# Editing a minibinder against SecB

The target is the preprotein translocase subunit SecB from Pseudoalteromonas.

Target sequence: MNIQLCDSRVQSLNISRSAEAKDTDGEIVHFATKFGFKPDLENNYFICFELVVETPCGSSVDVQYESMFYTDEIISEEFQSSPFAMINSPAIAYPFLRAYISTLLTLSGLESVVLPTINFQAMYKDHIASNN

Starting binder sequence: NNYYVVMIVELTSRRKREGGKIYLTLEKRITEFDKDGNPKVYEAEEDLELDEGDDVDAAIVQFLKDN

In silico complex, binder last:
């Protein structure tokens, strides 16, 4: 089964500037990945990232970033819980979120933060082993 | 939208700097939903004390590998 990233959309975005000077290194405060399926679509699913990061200048960015995927075979229940969906999908979509955040900060007059590489296999390892 | 969510994977990082130390609280939470919508939750939490020069991102990666 092949998957292809079709579209990415910002579902919500909030940038809050710090009212006081704060010593920060630019870090991920919260990161969530949601795996979503639509019962009436047989060849599409989505990954939603929720990310909260603090910039070095003390500003906070809160974004919900949705990526839609196309599958060349009909999505099964086995696929919905498979390592293929849960590791490969976010691994494909995450670099676009990284580029988006970096560009957004630069264009917003904020110090750009390069988000770290995330090891999605490590992040989901115990769950995936349980399903296999 | 009529999408249904089958799994949520969360990482939360809280950092506090005090006296040349970094106190880091890490939480990992995986929520799975069965066919009936019932949640099954897997959680891990760790408190770490790091020196100010230590690599916090490496500590987070190790936490994810261990849990």
């Amino acid at each position: 089964m092949n998957i292809q990233l079709c579209d990415s959309r910002v579902q919500s975005l909030n940038i809050s500037r710090s009212a006081e000077a704060k010593d920060t290194d630019g870090e991920i405060v919260h990161f969530a990945t949601k795996f979503g399926f639509k019962p009436d679509l047989e060849n599409n699913y989505f990954i939603c990232f929720e990310l909260v990061v603090e910039t070095p200048c003390g500003s906070s960015v809160d974004v919900q970033y949705e990526s839609m995927f196309y599958t060349d075979e009909i999505i099964s229940e086995e696929f919905q819980s498979s390592p293929f969906a849960m590791i490969n999908s976010p691994a494909i979509a995450y670099p676009f979120l990284r580029a988006y955040i970096s560009t957004l900060l630069t264009l917003s007059g904020l110090e750009s933060v390069v988000l770290p590489t995330i090891n999605f296999q490590a992040m989901y390892k115990d769950h995936i082993a349980s399903n296999n | 939208n009529n999408y249904y969510v089958v799994m949520i994977v969360e990482l939360t990082s809280r950092r506090k700097r005090e006296g040349g130390k970094i106190y880091l609280t890490l939480e990992k939470r995986i929520t799975e939903f069965d066919k009936d919508g019932n949640p099954k939750v897997y959680e891990a939490e760790e408190d770490l004390e790091l020196d100010e020069g230590d690599d916090v991102d490496a500590a987070i990666v190790q936490f994810l590998k261990d849990n």

All structures and outcomes here come from comparing computed predictions, and none has been measured.

## K35E

The binder's Lys35 sits in a loop and has no steady contact with the target. Should we worry that K35E, which reverses its charge, might wreck binding?

Result: No, predicted binding stays about the same. Glu35 finds no steady partner either, which probably explains why the charge matters so little. The edit is not kept.

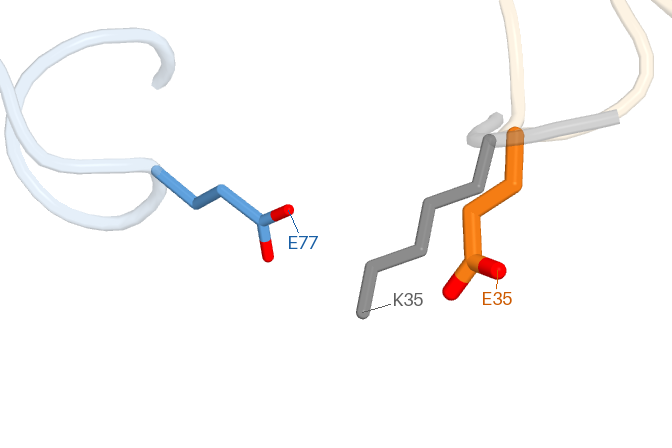
K35E near the target's Glu77, with the old side chain in gray, the new one in orange and the target in blue. Only one of the repeated predictions is pictured each time, with dashes for its possible hydrogen bonds; the text follows the consensus of the predictions, so the two can differ.

## K65L

Lys65, on the binder's helix, only grazes the target's Ala122. How would you characterise the effect of K65L on binding?

Result: Neutral, with predicted binding essentially unaltered. Leu65 settles against Ala122, but an alanine offers little hydrophobic surface, perhaps too little to matter. The starting design stays.

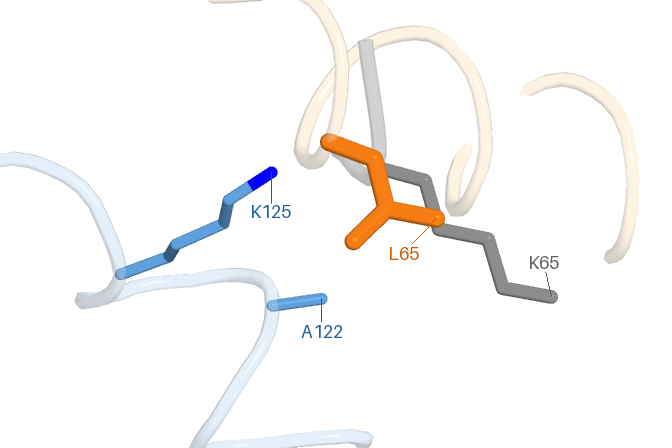
K65L with the target's Ala122 and Lys125.

## D57Q

Asp57, also on the binder's helix, brushes the target's Pro116. Would D57Q, which removes its charge, be worth keeping?

Result: Not especially, as modelled binding barely changes. Gln57 makes only glancing contact with the target's Glu27 and Pro116, suggesting a position on the fringe of the interface. The edit is dropped.

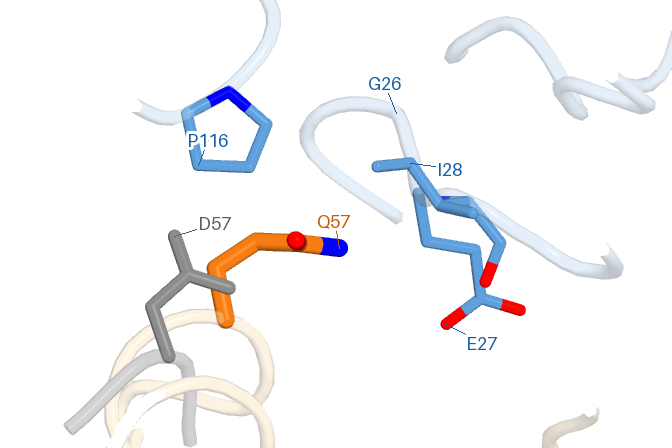
D57Q with the target's Gly26, Glu27, Ile28 and Pro116.

## Y4L

Tyr4, on the binder's first strand, forms a backbone hydrogen bond with the target's Phe37. It also lies against Phe37, Lys38 and Pro39 and hydrogen-bonds to Gln80. We need a binder at least as good as the best design so far: does Y4L clear that bar?

Result: Yes, it is predicted to surpass it, and Y4L is carried forward. Leu4 retains only the backbone bond and the Pro39 contact, but the neighbouring Tyr3 gains a hydrogen bond to the target's Asn44 and contact with its Tyr45. The smaller side chain may let this end of the strand sit more comfortably.

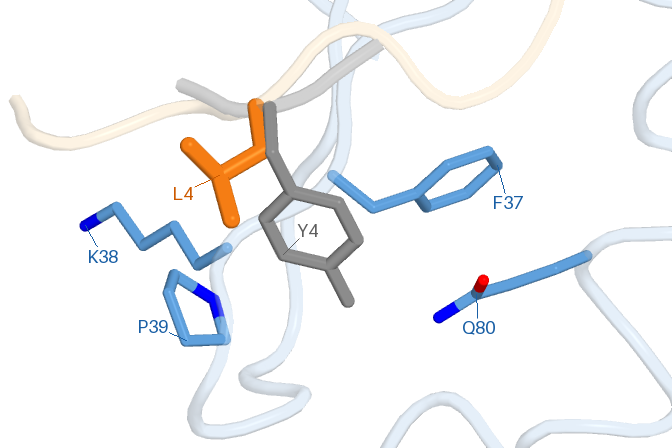
Y4L with the target's Phe37, Lys38, Pro39 and Gln80.

## K16Y

Lys16, far along the binder's first strand, has no steady target partner. Is there reason to fear that K16Y will spoil binding?

Result: No, it seems to leave predicted binding alone. Tyr16 is just as unengaged, so its ring apparently has nothing to rest on. The edit is not kept.

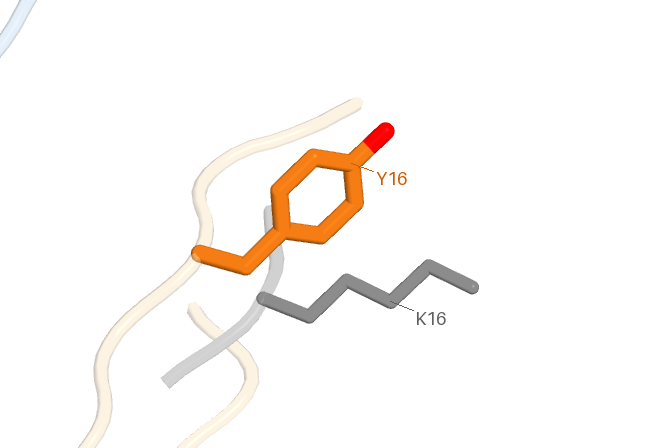
K16Y, with no target residue close enough to draw.

## E10D/L11K

In the middle of the binder's first strand, Glu10 rests against the target's His30 and Ala32, while Leu11 pairs its backbone with the target's Phe31. What effect would you expect from E10D/L11K?

Result: Strongly unfavourable. Predicted binding suffers greatly, and the candidate is discarded. It cannot be placed reliably on the target, so there are no contacts to explain the loss. Shortening residue 10 or putting a charge near Phe31 could each be responsible.

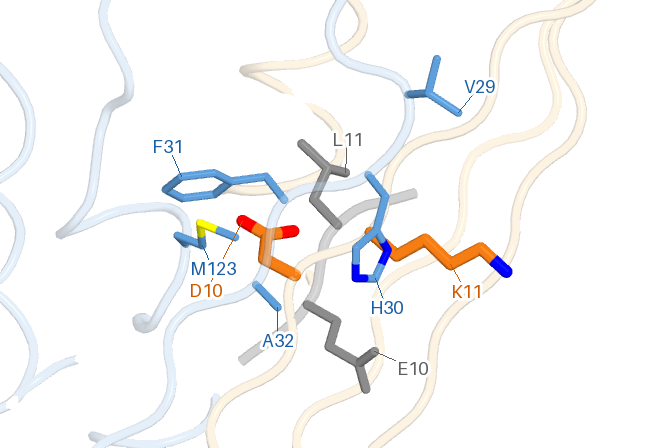
E10D/L11K laid onto the earlier design's pose, with the target's His30, Phe31, Ala32 and Met123.

## E10F/R15Y

The binder's Glu10 touches the target's His30 and Ala32, and Arg15, on the same strand, forms a salt bridge with the target's Glu27. E10F/R15Y makes both aromatic. Would it be worth adopting?

Result: No, predicted binding declines sharply, and neither edit is kept. No trustworthy arrangement of the complex emerges. Bulky rings may suit these partly polar surroundings poorly, though the two edits cannot be judged separately.

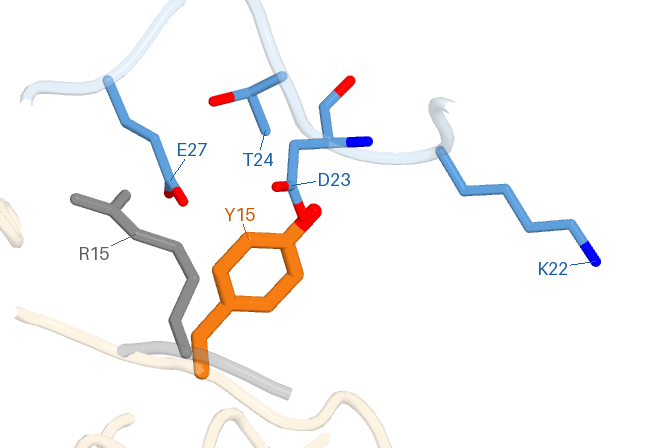
R15Y laid onto the earlier design's pose, with the target's Lys22, Asp23, Thr24 and Glu27.

## L11H/S13A

Leu11 and Ser13, on the binder's first strand, make backbone hydrogen bonds with the target's Phe31 and Val29 respectively. Does L11H/S13A at least match the best design so far?

Result: Yes, it exceeds it in predicted binding, and both edits join Y4L. The backbone bonds persist, and His11 now leans against Phe31. The binder's Val6 and Val9 reach the target's Gln80 and Met86 respectively, although Tyr3 loses its hold on the target's Asn44, Tyr45 and Met68. Histidine's flat ring plausibly suits an aromatic neighbour, but Ala13 may share the credit.

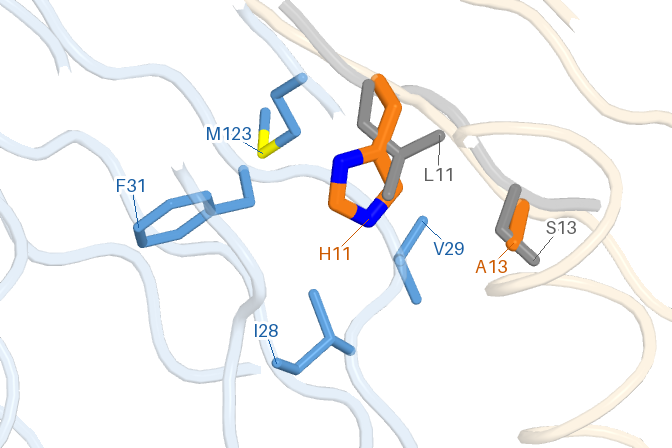
L11H/S13A with the target's Ile28, Val29, Phe31 and Met123.

## V9W/Y42L

Val9, on the binder's first strand, pairs its backbone with the target's Thr33 and touches Met86 and Met123. Tyr42, on the binder's third strand, rests on the target's His127. Should we worry that V9W/Y42L might ruin binding?

Result: No, computed binding is about the same, and the candidate is set aside. Trp9 keeps valine's contacts and adds the target's Phe35, Phe120 and Tyr124, while Leu42 loses touch with the target. A gain and a loss may cancel, or the extra contacts may simply be worth little.

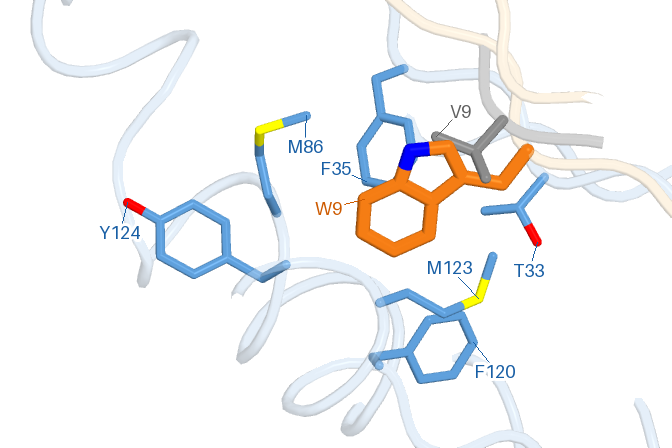
V9W with the target's Phe35, Met86, Phe120, Met123 and Tyr124.

## E32D/L64D

Glu32, on the binder's second strand, touches and hydrogen-bonds to the target's His127. Leu64, on the helix, skims the target's Ala122. How would you describe the effect of E32D/L64D?

Result: Unfavourable. Predicted binding suffers, and the edits are dropped. Asp32 no longer holds His127, Asp64 only brushes the target's Met123, and the binder's His11 stops leaning on Phe31. Aspartate may be too short at position 32, and its charge may be unwelcome beside a methionine at position 64.

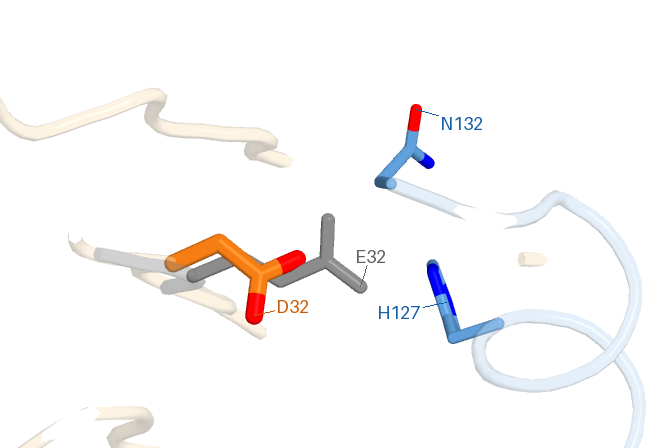
E32D with the target's His127 and Asn132.

## A13P/R15L

On the binder's first strand, Ala13 shares a backbone hydrogen bond with the target's Val29, and Arg15 makes its salt bridge with the target's Glu27. If A13P/R15L were adopted, would it earn its place?

Result: No, modelled binding declines, so it is not kept. Pro13 touches Val29 but loses the backbone bond, and Leu15 has no steady partner. Proline lacks the amide hydrogen used in strand pairing, which is a likely cause, although losing contact with Glu27 may contribute.

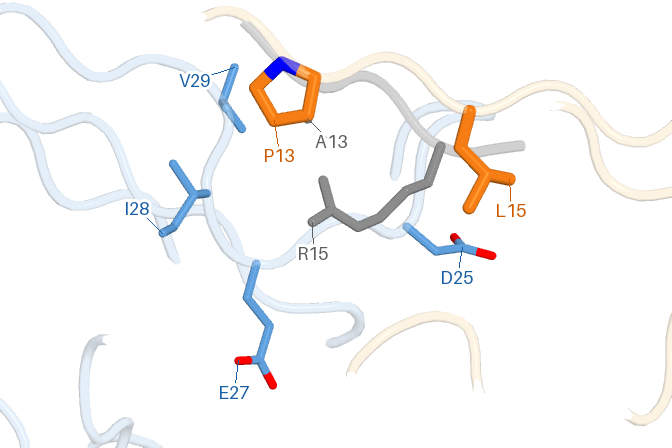
A13P/R15L with the target's Asp25, Glu27, Ile28 and Val29.

## V9H/R15T

The binder's Val9 pairs with the target's Thr33 and sits against Met86 and Met123, while its Arg15 offsets the charge of the target's Glu27. Is V9H/R15T at least as good as the best design so far?

Result: Yes, it is predicted to bind better, and both edits are carried forward. His9 keeps valine's contacts and adds the target's Phe35. Thr15 trades the salt bridge for a backbone hydrogen bond with Glu27, and the binder's Tyr3 regains Asn44, Tyr45 and Met68. Threonine favours strands and may extend the pairing, while the histidine ring may fill its site better. Neither edit is tested alone.

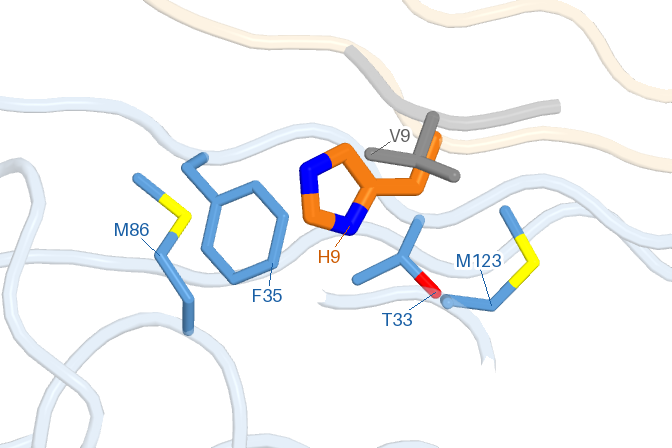
V9H with the target's Thr33, Phe35, Met86 and Met123.

## H11M/L64W

The binder's His11 both pairs with and leans on the target's Phe31. Leu64, on the helix, now rests against the target's Ala122 and Met123. Should we be concerned that H11M/L64W might wreck binding?

Result: Yes, binding is predicted to worsen greatly, and the candidate is discarded. Met11 preserves both interactions with Phe31, but Trp64 holds only Met123, and the binder's His9 loses Phe35 and Met86 while gaining the target's Tyr124. The bulky tryptophan may disturb the nearby packing, though Met11 could also be at fault.

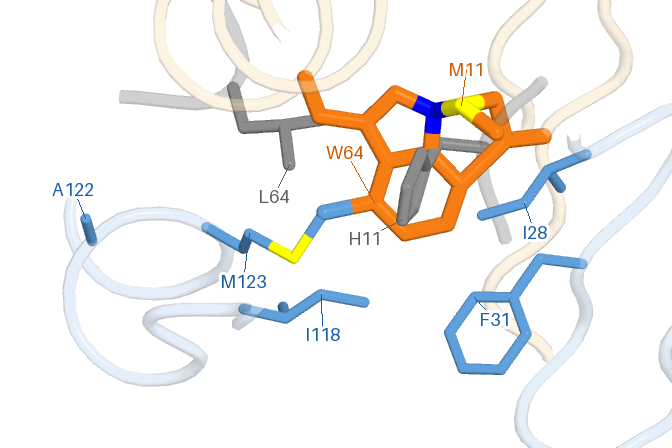
H11M/L64W with the target's Phe31, Ile118, Ala122 and Met123.

## H11N/K28F

The binder's His11 lies against the target's Phe31, and Lys28, on the second strand, lies against the target's Met123. What does H11N/K28F do to binding?

Result: The effect is very unfavourable, with a large predicted loss, and the edits are dropped. Asn11 keeps only the backbone bond to Phe31, and Phe28 makes no steady contact. The binder's Tyr3 also changes partners. Both edited sites give up packing, and either loss could account for the decline.

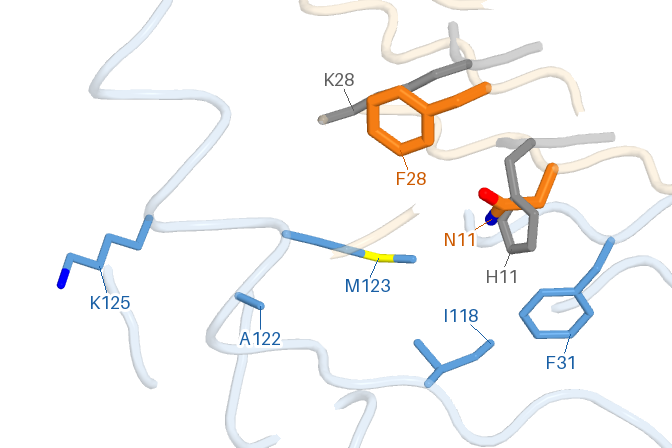
H11N/K28F with the target's Phe31, Ile118, Ala122, Met123 and Lys125.

## Y3I

Tyr3, in the loop before the binder's first strand, nestles among the target's Gly36, Phe37, Lys38, Asn44, Tyr45, Phe46 and Met68, with a hydrogen bond to Asn44. Would Y3I be worth keeping?

Result: No, predicted binding falls steeply, so Tyr3 stays. Ile3 reaches only Gly36 and Lys38, and the binder's Leu4, His9 and Lys16 lose contacts too. This single edit isolates the position: isoleucine seems too short for the site, and its side chain cannot form a hydrogen bond.

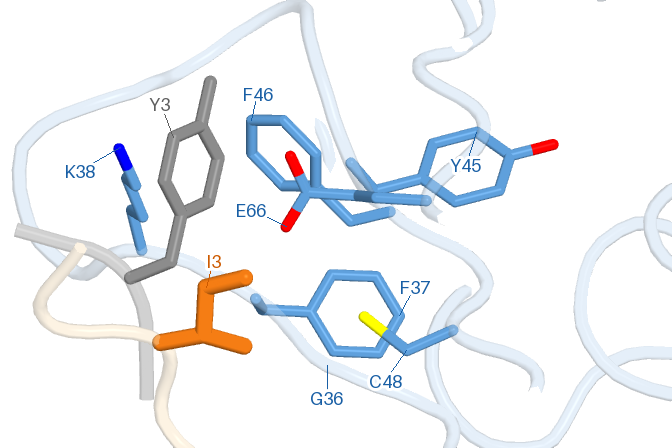
Y3I with the target's Gly36, Phe37, Lys38, Tyr45 and Phe46.

## H9N/K65Q

The binder's His9 pairs with the target's Thr33 and touches Phe35, Met86 and Met123. Lys65, on the helix, now rests on the target's Ala122 and makes a backbone hydrogen bond to its Lys125. Does H9N/K65Q measure up to the best design so far?

Result: No, it falls far short in predicted binding and is not kept. Asn9 retains only the backbone bond, Gln65 keeps Ala122 but loses Lys125, and the binder shifts on the target. Asparagine is probably too small and polar for that hydrophobic patch, although K65Q may add to the loss.

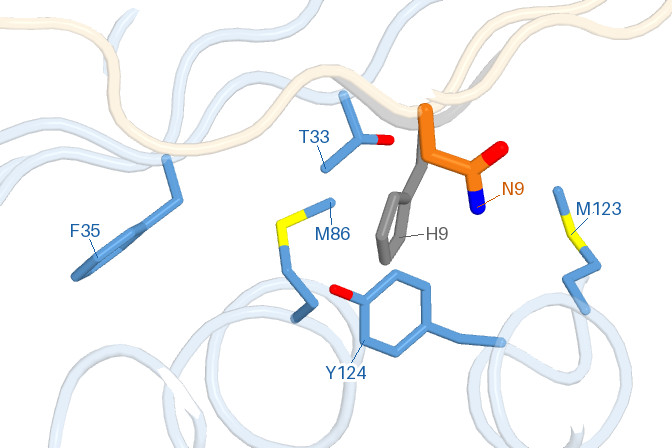
H9N with the target's Thr33, Phe35, Met86, Met123 and Tyr124.

## K65W

K65W puts a large ring in place of the binder's Lys65, which contacts the target's Ala122 and Lys125. Should we worry about binding?

Result: Yes, it is predicted to become much worse, and Lys65 stays. Trp65 keeps the old interactions and adds packing against the target's Gln121 and Lys125, so local contacts do not explain the drop. Farther away, the binder's His9, Thr12 and Lys16 lose interactions with Met86, His30 and Asp25 respectively. Extra bulk on the helix may unsettle the first strand.

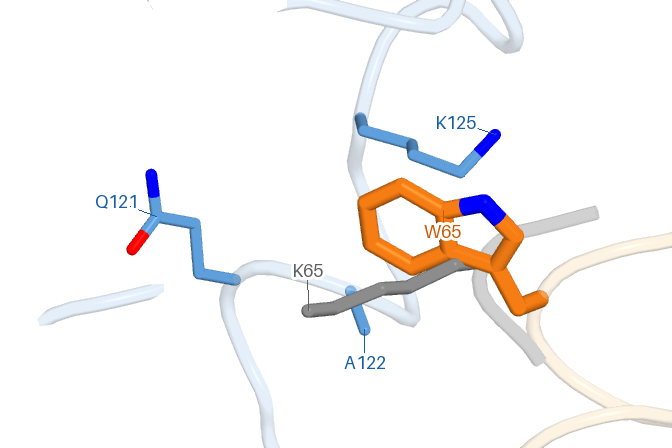
K65W with the target's Gln121, Ala122 and Lys125.

## Y4L/V9H/L11H/S13A/R15T

The best design overall carries these edits. It is predicted to bind far better than the starting design, and its interface is modelled with confidence.

Final binder sequence: NNYLVVMIHEHTARTKREGGKIYLTLEKRITEFDKDGNPKVYEAEEDLELDEGDDVDAAIVQFLKDN

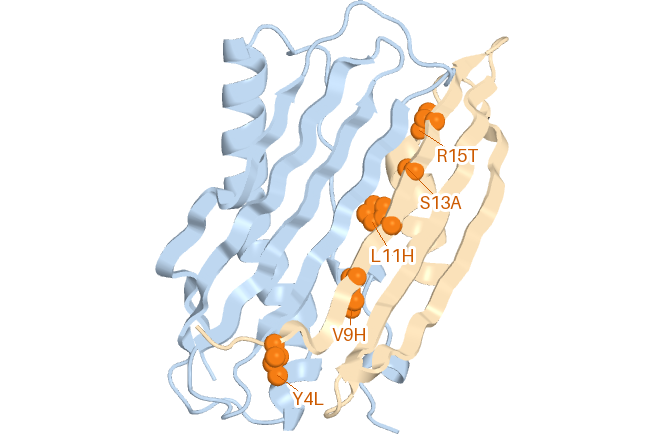
The whole final complex, with the target in pale blue, the binder in pale orange and side chains that differ from the start as orange spheres.

## What SecB wants from a binder

The predictions favour a long binder strand that pairs with the target's backbone from Glu27 to Phe37, through binder positions 4, 6, 7, 9, 11, 13 and 15. The clearest side-chain preferences, each isolated by a single edit, are tyrosine over isoleucine at position 3, reaching the target's Asn44, Phe46 and Met68, and leucine over tyrosine at position 4, beside its Pro39.

Paired edits suggest the rest of the strand's preferences: a ring such as histidine at position 9, against the target's Phe35, Met86 and Met123, and histidine at 11, against Phe31. Alanine at 13 and threonine at 15 support the backbone pairing, and a salt bridge to Glu27 appears dispensable. Away from this strand, the favoured design keeps Lys28, Leu64 and Lys65 against the target's helix around Ala122 and Met123.

The predictions argue against tryptophan at binder position 65. Less certainly, because the edits come in pairs, they also disfavour proline within the pairing strand, asparagine at 9 or 11, lysine at 11, aspartate or phenylalanine at 10, and aspartate or tryptophan at 64. The edits tried at 16, 35 and 57 make little difference. Added contacts alone do not ensure better predicted binding, and keeping the first strand well seated appears to matter more.